# A nanobody against phosphoglycerate mutase-like protein 1

The target is phosphoglycerate mutase-like protein 1 from flowering plants.

Target: MDGTSGSSLYPLHRCKTIHLVRHAQGIHNVEGEKNYKVYMSPEYFDAHLTPLGWEQVDNLRKHVRTSGLLKKIDLVISSPLLRTLQTAVGVFGGDGYSDNKMDALPLMVANAGNSGRSAISSLNSPPIMAVELCREHLGVHPCDKRRSISDYQFLFPAVDFSAIESDEDVLWKADVRETKEELVARGLNFFNWLALK

Starting nanobody, numbered sequentially rather than by an antibody scheme: QVQLQESGGGLVQAGGSLRLSCAASGNISGIKLMGWYRQAPGKEREFVAGIKDSSTLYADSVKGRFTISRDNAKNTVYLQMNSLKPEDTAVYYCAARRLRSGLGYWGQGTQVTVSS

The two are predicted to dock like this:
């Protein structure tokens, strides 16, 4: 579909630029493509990234750095799921890890989520914040249910979880799928929240 | 300010056991998360075990061998390490933080050395 770019209604200094990134391949994506009933399986609760998923992360990380985009990012916002956190810290996280006891906390500890990955530094990284409002379609599917924030804090110590009110997932319901109307309302709340940031 | 003091490290033969302790003192109000991390020479610090209330989380490499527990009356967290392997050789750090807070506290670390 062709679109026509129109004039901005606002000066650029009053506008925000949003870059959208989907999480890399998770284990639920691989098995779900083979058998749709996998998305209903509790064994794929809060699925982690595949090795291919980490390759996708590594490729985007290179692009963001070589294009100069990383230096233009003021804030990274992630939904609070293992796969989205792994993607966010992998793409936008810093280099190296210092042994100093006074070190900044890492964005991800080594082998977090059985990743086989090195720790990811918070140094020279934009701030990374987890926000409930930008989560995927809620309810019924175990892969869309999150773990406790305390579990994520052990694995992603430098990610900012202060915007999340409840330790446990109170938004996901086993017997009720979020309606399209509810999803649209939540999306609008997310954009309103962004405008205030 | 929160102070964390580890104890119980040492030298042990493979297959042996050690019990680490971490006592928290100072302004401990609201400290909900406590856990253990470790760092082997030339390696990065990795998560070992964590506890919030009665809920626990373990790294896969230590599941079934290590047990974390907490005595709230003593503000002390314990790591019982059984069936130790040379790969478990590291400095073990106690960590504590408030739920959803960005500010965390670390102990000085205690050396665990597992000989073959």
């Amino acid at each position: 579909m062709d679109g026509t770019s129109g004039s901005s209604l606002y000066p650029l200094h009053r506008c925000k630029t949003i870059h959208l990134v989907r999480h890399a391949q998770g284990i639920h994506n691989v098995e779900g493509e083979k058998n749709y009933k996998v998305y209903m399986s509790p064994e794929y609760f809060d699925a982690h990234l595949t090795p291919l998923g980490w390759e996708q992360v590594d490729n985007l990380r290179k692009h963001v750095r070589t294009s100069g985009l990383l230096k233009k990012i003021d804030l990274v916002i992630s939904s609070p799921l293992l796969r989205t956190l792994q993607t966010a810290v992998g793409v936008f996280g810093g280099d190296g890890y210092s042994d100093n006891k006074m070190d900044a906390l890492p964005l991800m500890v080594a082998n977090a989520g059985n990743s086989g990955r090195s720790a990811i530094s918070s140094l020279n990284s934009p701030p990374i914040m987890a926000v409930e409002l930008c989560r995927e379609h809620l309810g019924v599917h175990p892969c869309d249910k999150r773990r406790s924030i305390s579990d994520y804090q052990f694995l992603f110590p430098a990610v900012d979880f202060s915007a999340i009110e409840s330790d446990e997932d109170v938004l996901w319901k086993a017997d009720v799928r979020e309606t399209k109307e509810e999803l649209v309302a939540r999306g609008l709340n997310f954009f309103n929240w962004l405008a205030l940031k | 300010q929160v102070q964390l003091q580890e104890s119980g490290g040492g030298l042990v033969q493979a297959g042996g056991s050690l019990r680490l302790s971490c006592a928290a003192s100072g302004n401990i109000s609201g400290i909900k998360l406590m856990g253990w991390y470790r760092q082997a020479p030339g390696k990065e610090r990795e998560f070992v075990a964590g506890i919030k209330d009665s809920s626990t989380l373990y790294a896969d490499s230590v599941k079934g061998r290590f047990t974390i527990s907490r005595d709230n009356a003593k503000n002390t967290v314990y790591l019982q390490m059984n069936s130790l392997k040379p790969e478990d050789t590291a400095v073990y750090y106690c960590a504590a933080r408030r739920l959803r807070s960005g500010l965390g506290y670390w102990g000085q670390g205690t050396q665990v050395t597992v000989s073959s």

All structures and binding effects here come from computation, not measurement.

## CDR3 and CDR2

With L99T/G102I in place, predicted binding is about the same as for the starting design, which remains the current lead. In CDR3, Thr99 gives up leucine's packing against target Ser150 and Asp167, while Ile102 only grazes the target's Pro157–Val159 stretch.

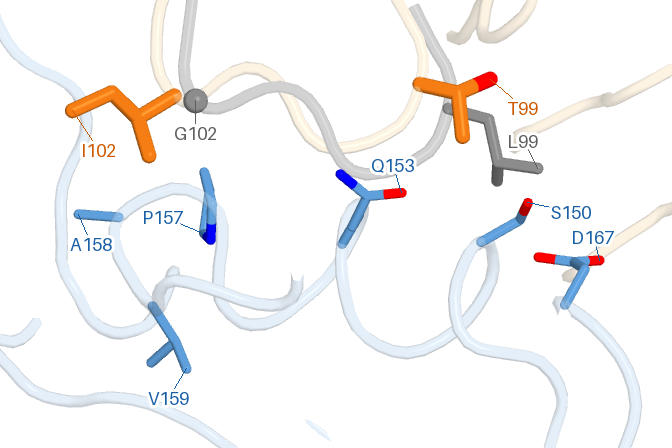
L99T/G102I near target Ser150, Pro157 and Asp167, with old side chains gray, new ones orange and target residues blue. Throughout, dashed lines are the polar contacts of just the one model drawn; the text follows the consensus of the predictions, so the two can differ.

Think of G50S/L99I/S101V as a large predicted downgrade. No reliable pose emerges. In the lead, CDR2's Gly50 brushes target Phe154 and Ser101's backbone hydrogen-bonds to target Gln153, but the blame cannot be assigned.

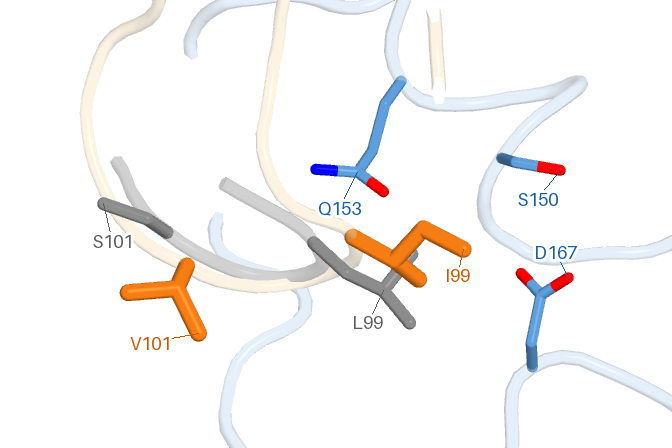
L99I and S101V with target Ser150, Gln153 and Asp167.

For G50R/I51S/R100K, the computed call is much weaker binding, again without a dependable pose. Lysine keeps the charge of Arg100, which lies against target Phe161 and Ile164, whereas Arg50 may be too bulky beside target Phe154.

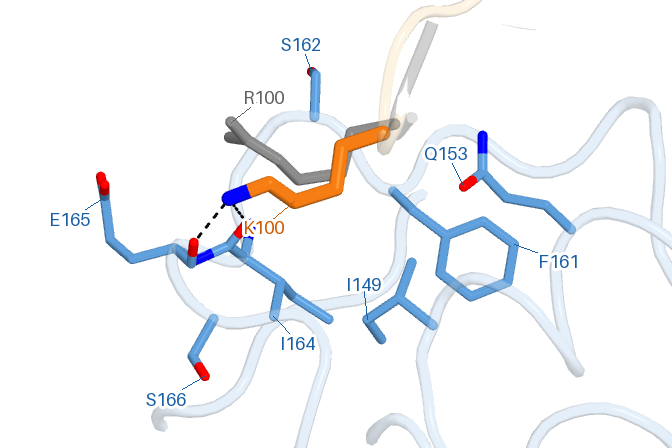
R100K with target Gln153, Phe161 and Ile164.

From what the model says, L57Y likely diminishes binding. CDR2's Leu57 rests on target Asp151, Phe154 and Leu155. Tyrosine loses Leu155, so the flat ring may fit less snugly in this design.

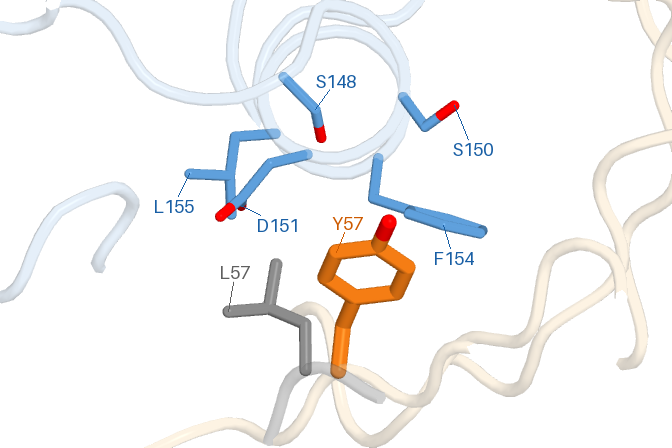
L57Y with target Asp151, Phe154 and Leu155.

With M34Y/G50M in place, modelled binding is weaker than for the lead, and the pose is uncertain. Both original residues, in CDR1 and CDR2, skim target Phe154, so enlarging them could crowd it.

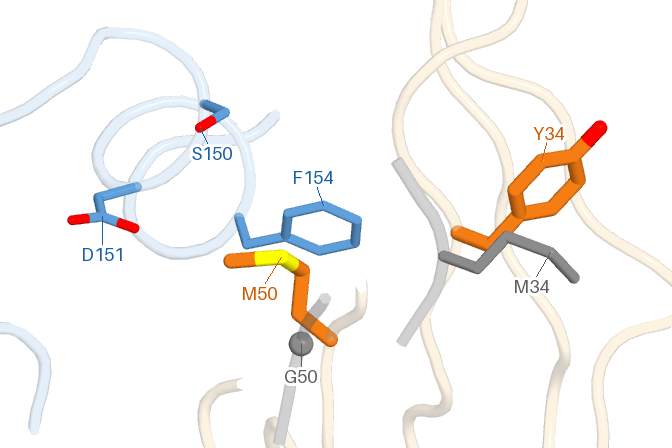
M34Y/G50M with target Ser150, Asp151 and Phe154.

## CDR3 around target Gln153 and Pro157

Think of R100G/G102Y as a neutral change for predicted binding. Gly100 loses arginine's packing and its hydrogen bond to target Ile164, but keeps the bond to Gln153 and pairs backbone to backbone with Phe161 and Ser162. Tyr102 settles against target Ala158 and Asp160. Gains and losses may cancel, and the lead stays.

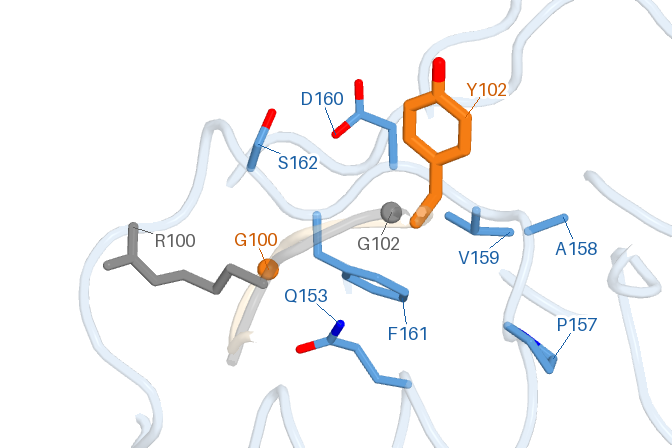
R100G/G102Y with target Ala158, Asp160, Phe161 and Ser162.

The computed call on R97N/L103V is improved binding, making this mutant the current lead. Arg97 packed against target Pro157 and hydrogen-bonded to its backbone. Asn97 merely brushes target Gln153, as Val103 does Leu105. The binder's Arg98 gains a backbone hydrogen bond to Gln153, but that also appeared in the previous, neutral mutant, so the contacts do not fully explain the gain.

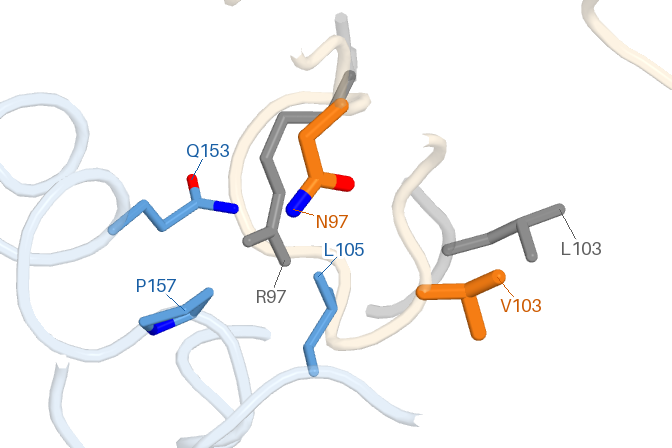
R97N/L103V with target Leu105, Gln153 and Pro157.

According to the model, G35L/G50F/S101N likely diminishes binding sharply, leaving no trustworthy pose. Two binder glycines become large hydrophobic residues, possibly without room for them, and Ser101 changes where its backbone holds target Gln153.

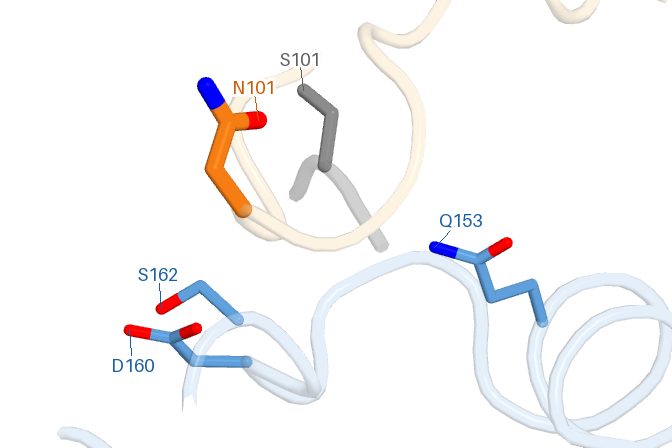
S101N with target Gln153, Asp160 and Ser162.

With G50R/L57Y/G102R in place, predicted binding is far weaker than for the lead. There is no credible pose to inspect, though the mutant repeats two substitutions from earlier setbacks, both beside target Phe154.

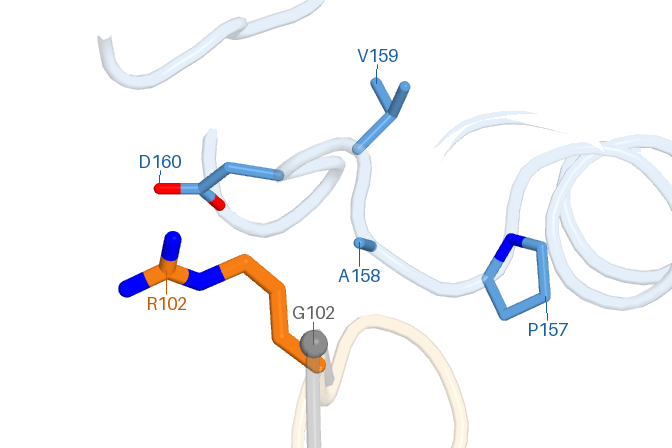
G102R with target Pro157 through Asp160.

Think of N97M as a predicted upgrade, and the new lead. Where asparagine hardly reached target Gln153, methionine packs against Gln153, Phe154 and Pro157. Its flexible, nonpolar side chain plausibly suits those two rings, and this time a single substitution earns the credit. The binder's Arg100 also gains a backbone bond to target Phe161.

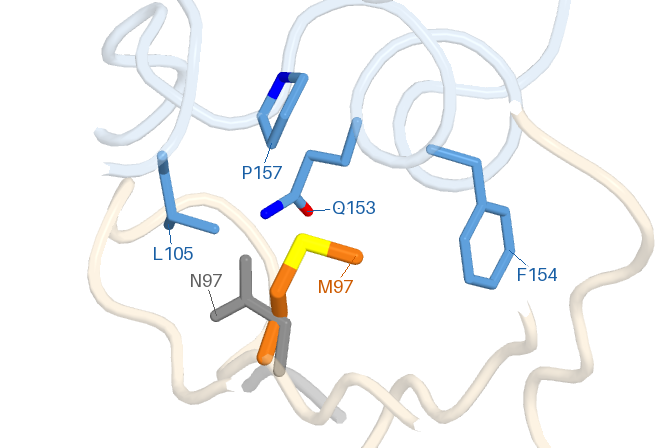
N97M with target Gln153, Phe154 and Pro157.

## The CDR3 backbone and the Phe154 patch

For G50M/R100S, the computed verdict is much weaker binding, with no settled pose. Serine removes the arginine side chain that met target Phe161 and Ile164, but so did glycine in a neutral mutant. Suspicion falls more on binder position 50, whose replacement has accompanied a loss every time, although it is never changed alone.

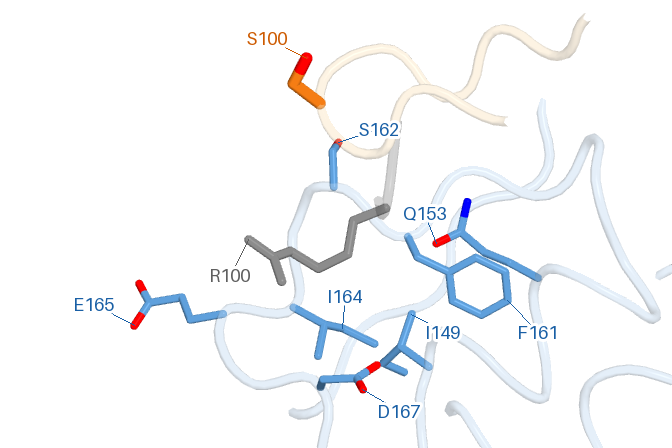
R100S laid onto the lead's pose, with target Gln153, Phe161 and Ile164.

From what the model says, I51M/R100G/G102P likely enhances binding, and it takes over as lead. Met51, like isoleucine, only skims target Phe154. Gly100 sheds arginine's contacts with target Ile164 but keeps the backbone bonds to Gln153, Phe161 and Ser162. Pro102 adds packing on target Ala158 and Asp160 and may stiffen the loop, though no substitution is isolated.

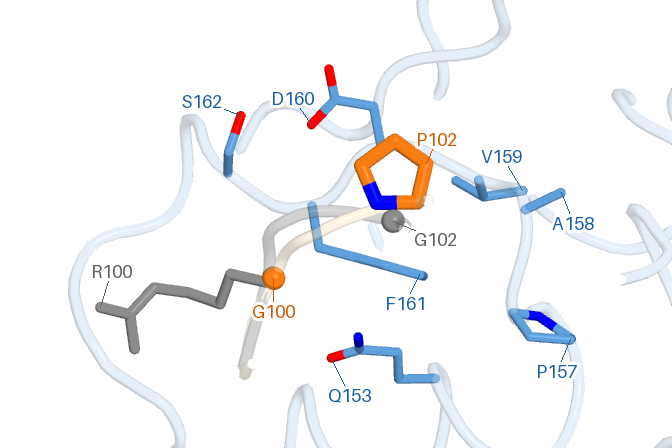
R100G and G102P with target Ala158, Asp160, Phe161 and Ser162.

With G35S/G100N in place, modelled binding is weaker than for the lead. CDR1's Ser35 presses on target Phe154, which glycine only brushed. Asn100 packs on target Phe161 and hydrogen-bonds to Ile164, but loses the backbone pairing with Phe161 and Ser162. That pairing may be worth more than the new contacts.

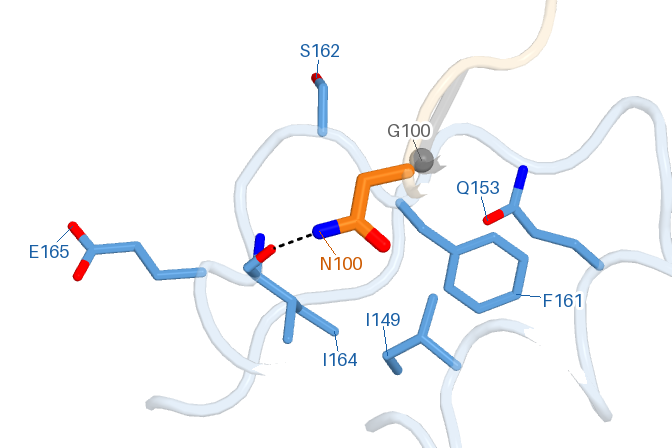
G100N with target Phe161, Ser162 and Ile164.

## CDR2, CDR3 and the framework

Think of L57Y/L99M/G104M as an upgrade to predicted binding; it becomes the lead. Tyr57 keeps target Asp151 and Phe154, adds Ser150 and hydrogen-bonds to Ser148. Tyrosine hurt on its own earlier, but here Leu57 had already lost target Leu155, so context may matter. Met99 retains target Ile149 and Asp167 while releasing Ser150, and Met104 packs on Leu105 and Pro157, where glycine offered little.

The framework contacts shift too. Binder Gln39 and Gly42 hydrogen-bond to target Asn100, and Glu44 meets target Ala110. Meanwhile, binder Tyr37, Met97 and Trp106 stop packing on target Val109, Pro157 and Leu105, respectively.

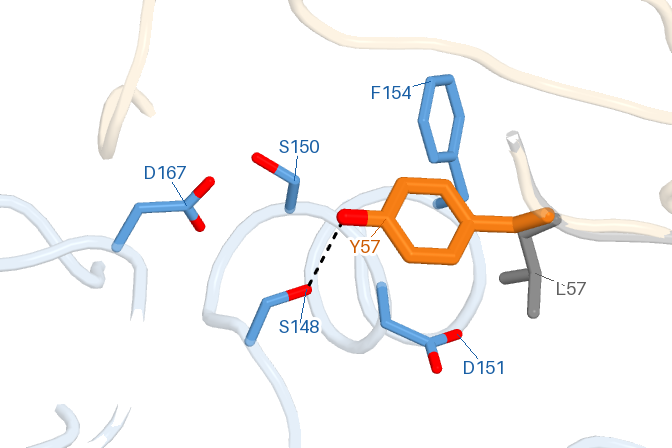
L57Y with target Ser148, Ser150, Asp151 and Phe154.

The computed call on G35V/K52R/G100T is greatly weakened binding, with no convincing pose, so the lead stands. Arginine keeps the charge of Lys52, which forms a salt bridge with target Asp167, but changes its shape. Valine could crowd target Phe154, and threonine could disturb Gly100's backbone pairing.

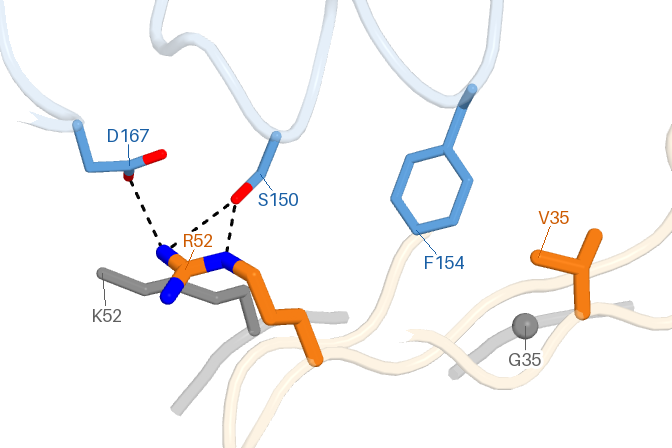
K52R and G35V with target Ser150, Phe154 and Asp167.

## What this target wants

The best design carries I51M/L57Y/R97M/L99M/R100G/G102P/L103V/G104M. It is predicted to bind far better than the start, with a confidently modelled interface.

Final sequence: QVQLQESGGGLVQAGGSLRLSCAASGNISGIKLMGWYRQAPGKEREFVAGMKDSSTYYADSVKGRFTISRDNAKNTVYLQMNSLKPEDTAVYYCAAMRMGSPVMYWGQGTQVTVSS

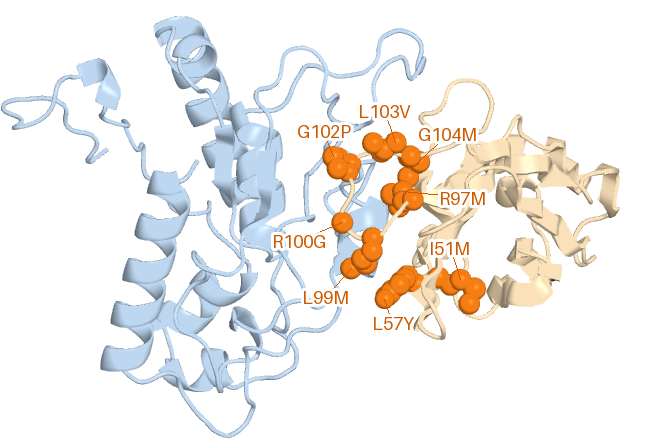
The final complex, with the target pale blue, the binder pale orange and changed side chains as orange spheres.

The predictions favor hydrophobic and aromatic side chains around target Phe154, supplied by binder Leu33, Phe47, Tyr57 and Met97. Met97 has the clearest individual support, while tyrosine at 57 appears to depend on its surroundings. Binder Lys52 provides a positive partner for target Asp167, and polar framework residues hydrogen-bond to target Asn100, Asn114 and Ala119.

In CDR3, the favored design uses its backbone at 98, 100 and 101 to hold target Gln153, with Gly100 also pairing with Phe161 and Ser162. Nonpolar side chains at 99, 102 and 104 cover target Ile149, Ala158 and the Leu105/Pro157 patch, respectively.

The predictions argue against adding side chains at binder Gly35 or Gly50, near target Phe154, and against swapping Gly100 for asparagine or threonine. Each of these warnings rests on mutants with several substitutions, and the one for Gly50 recurs most often.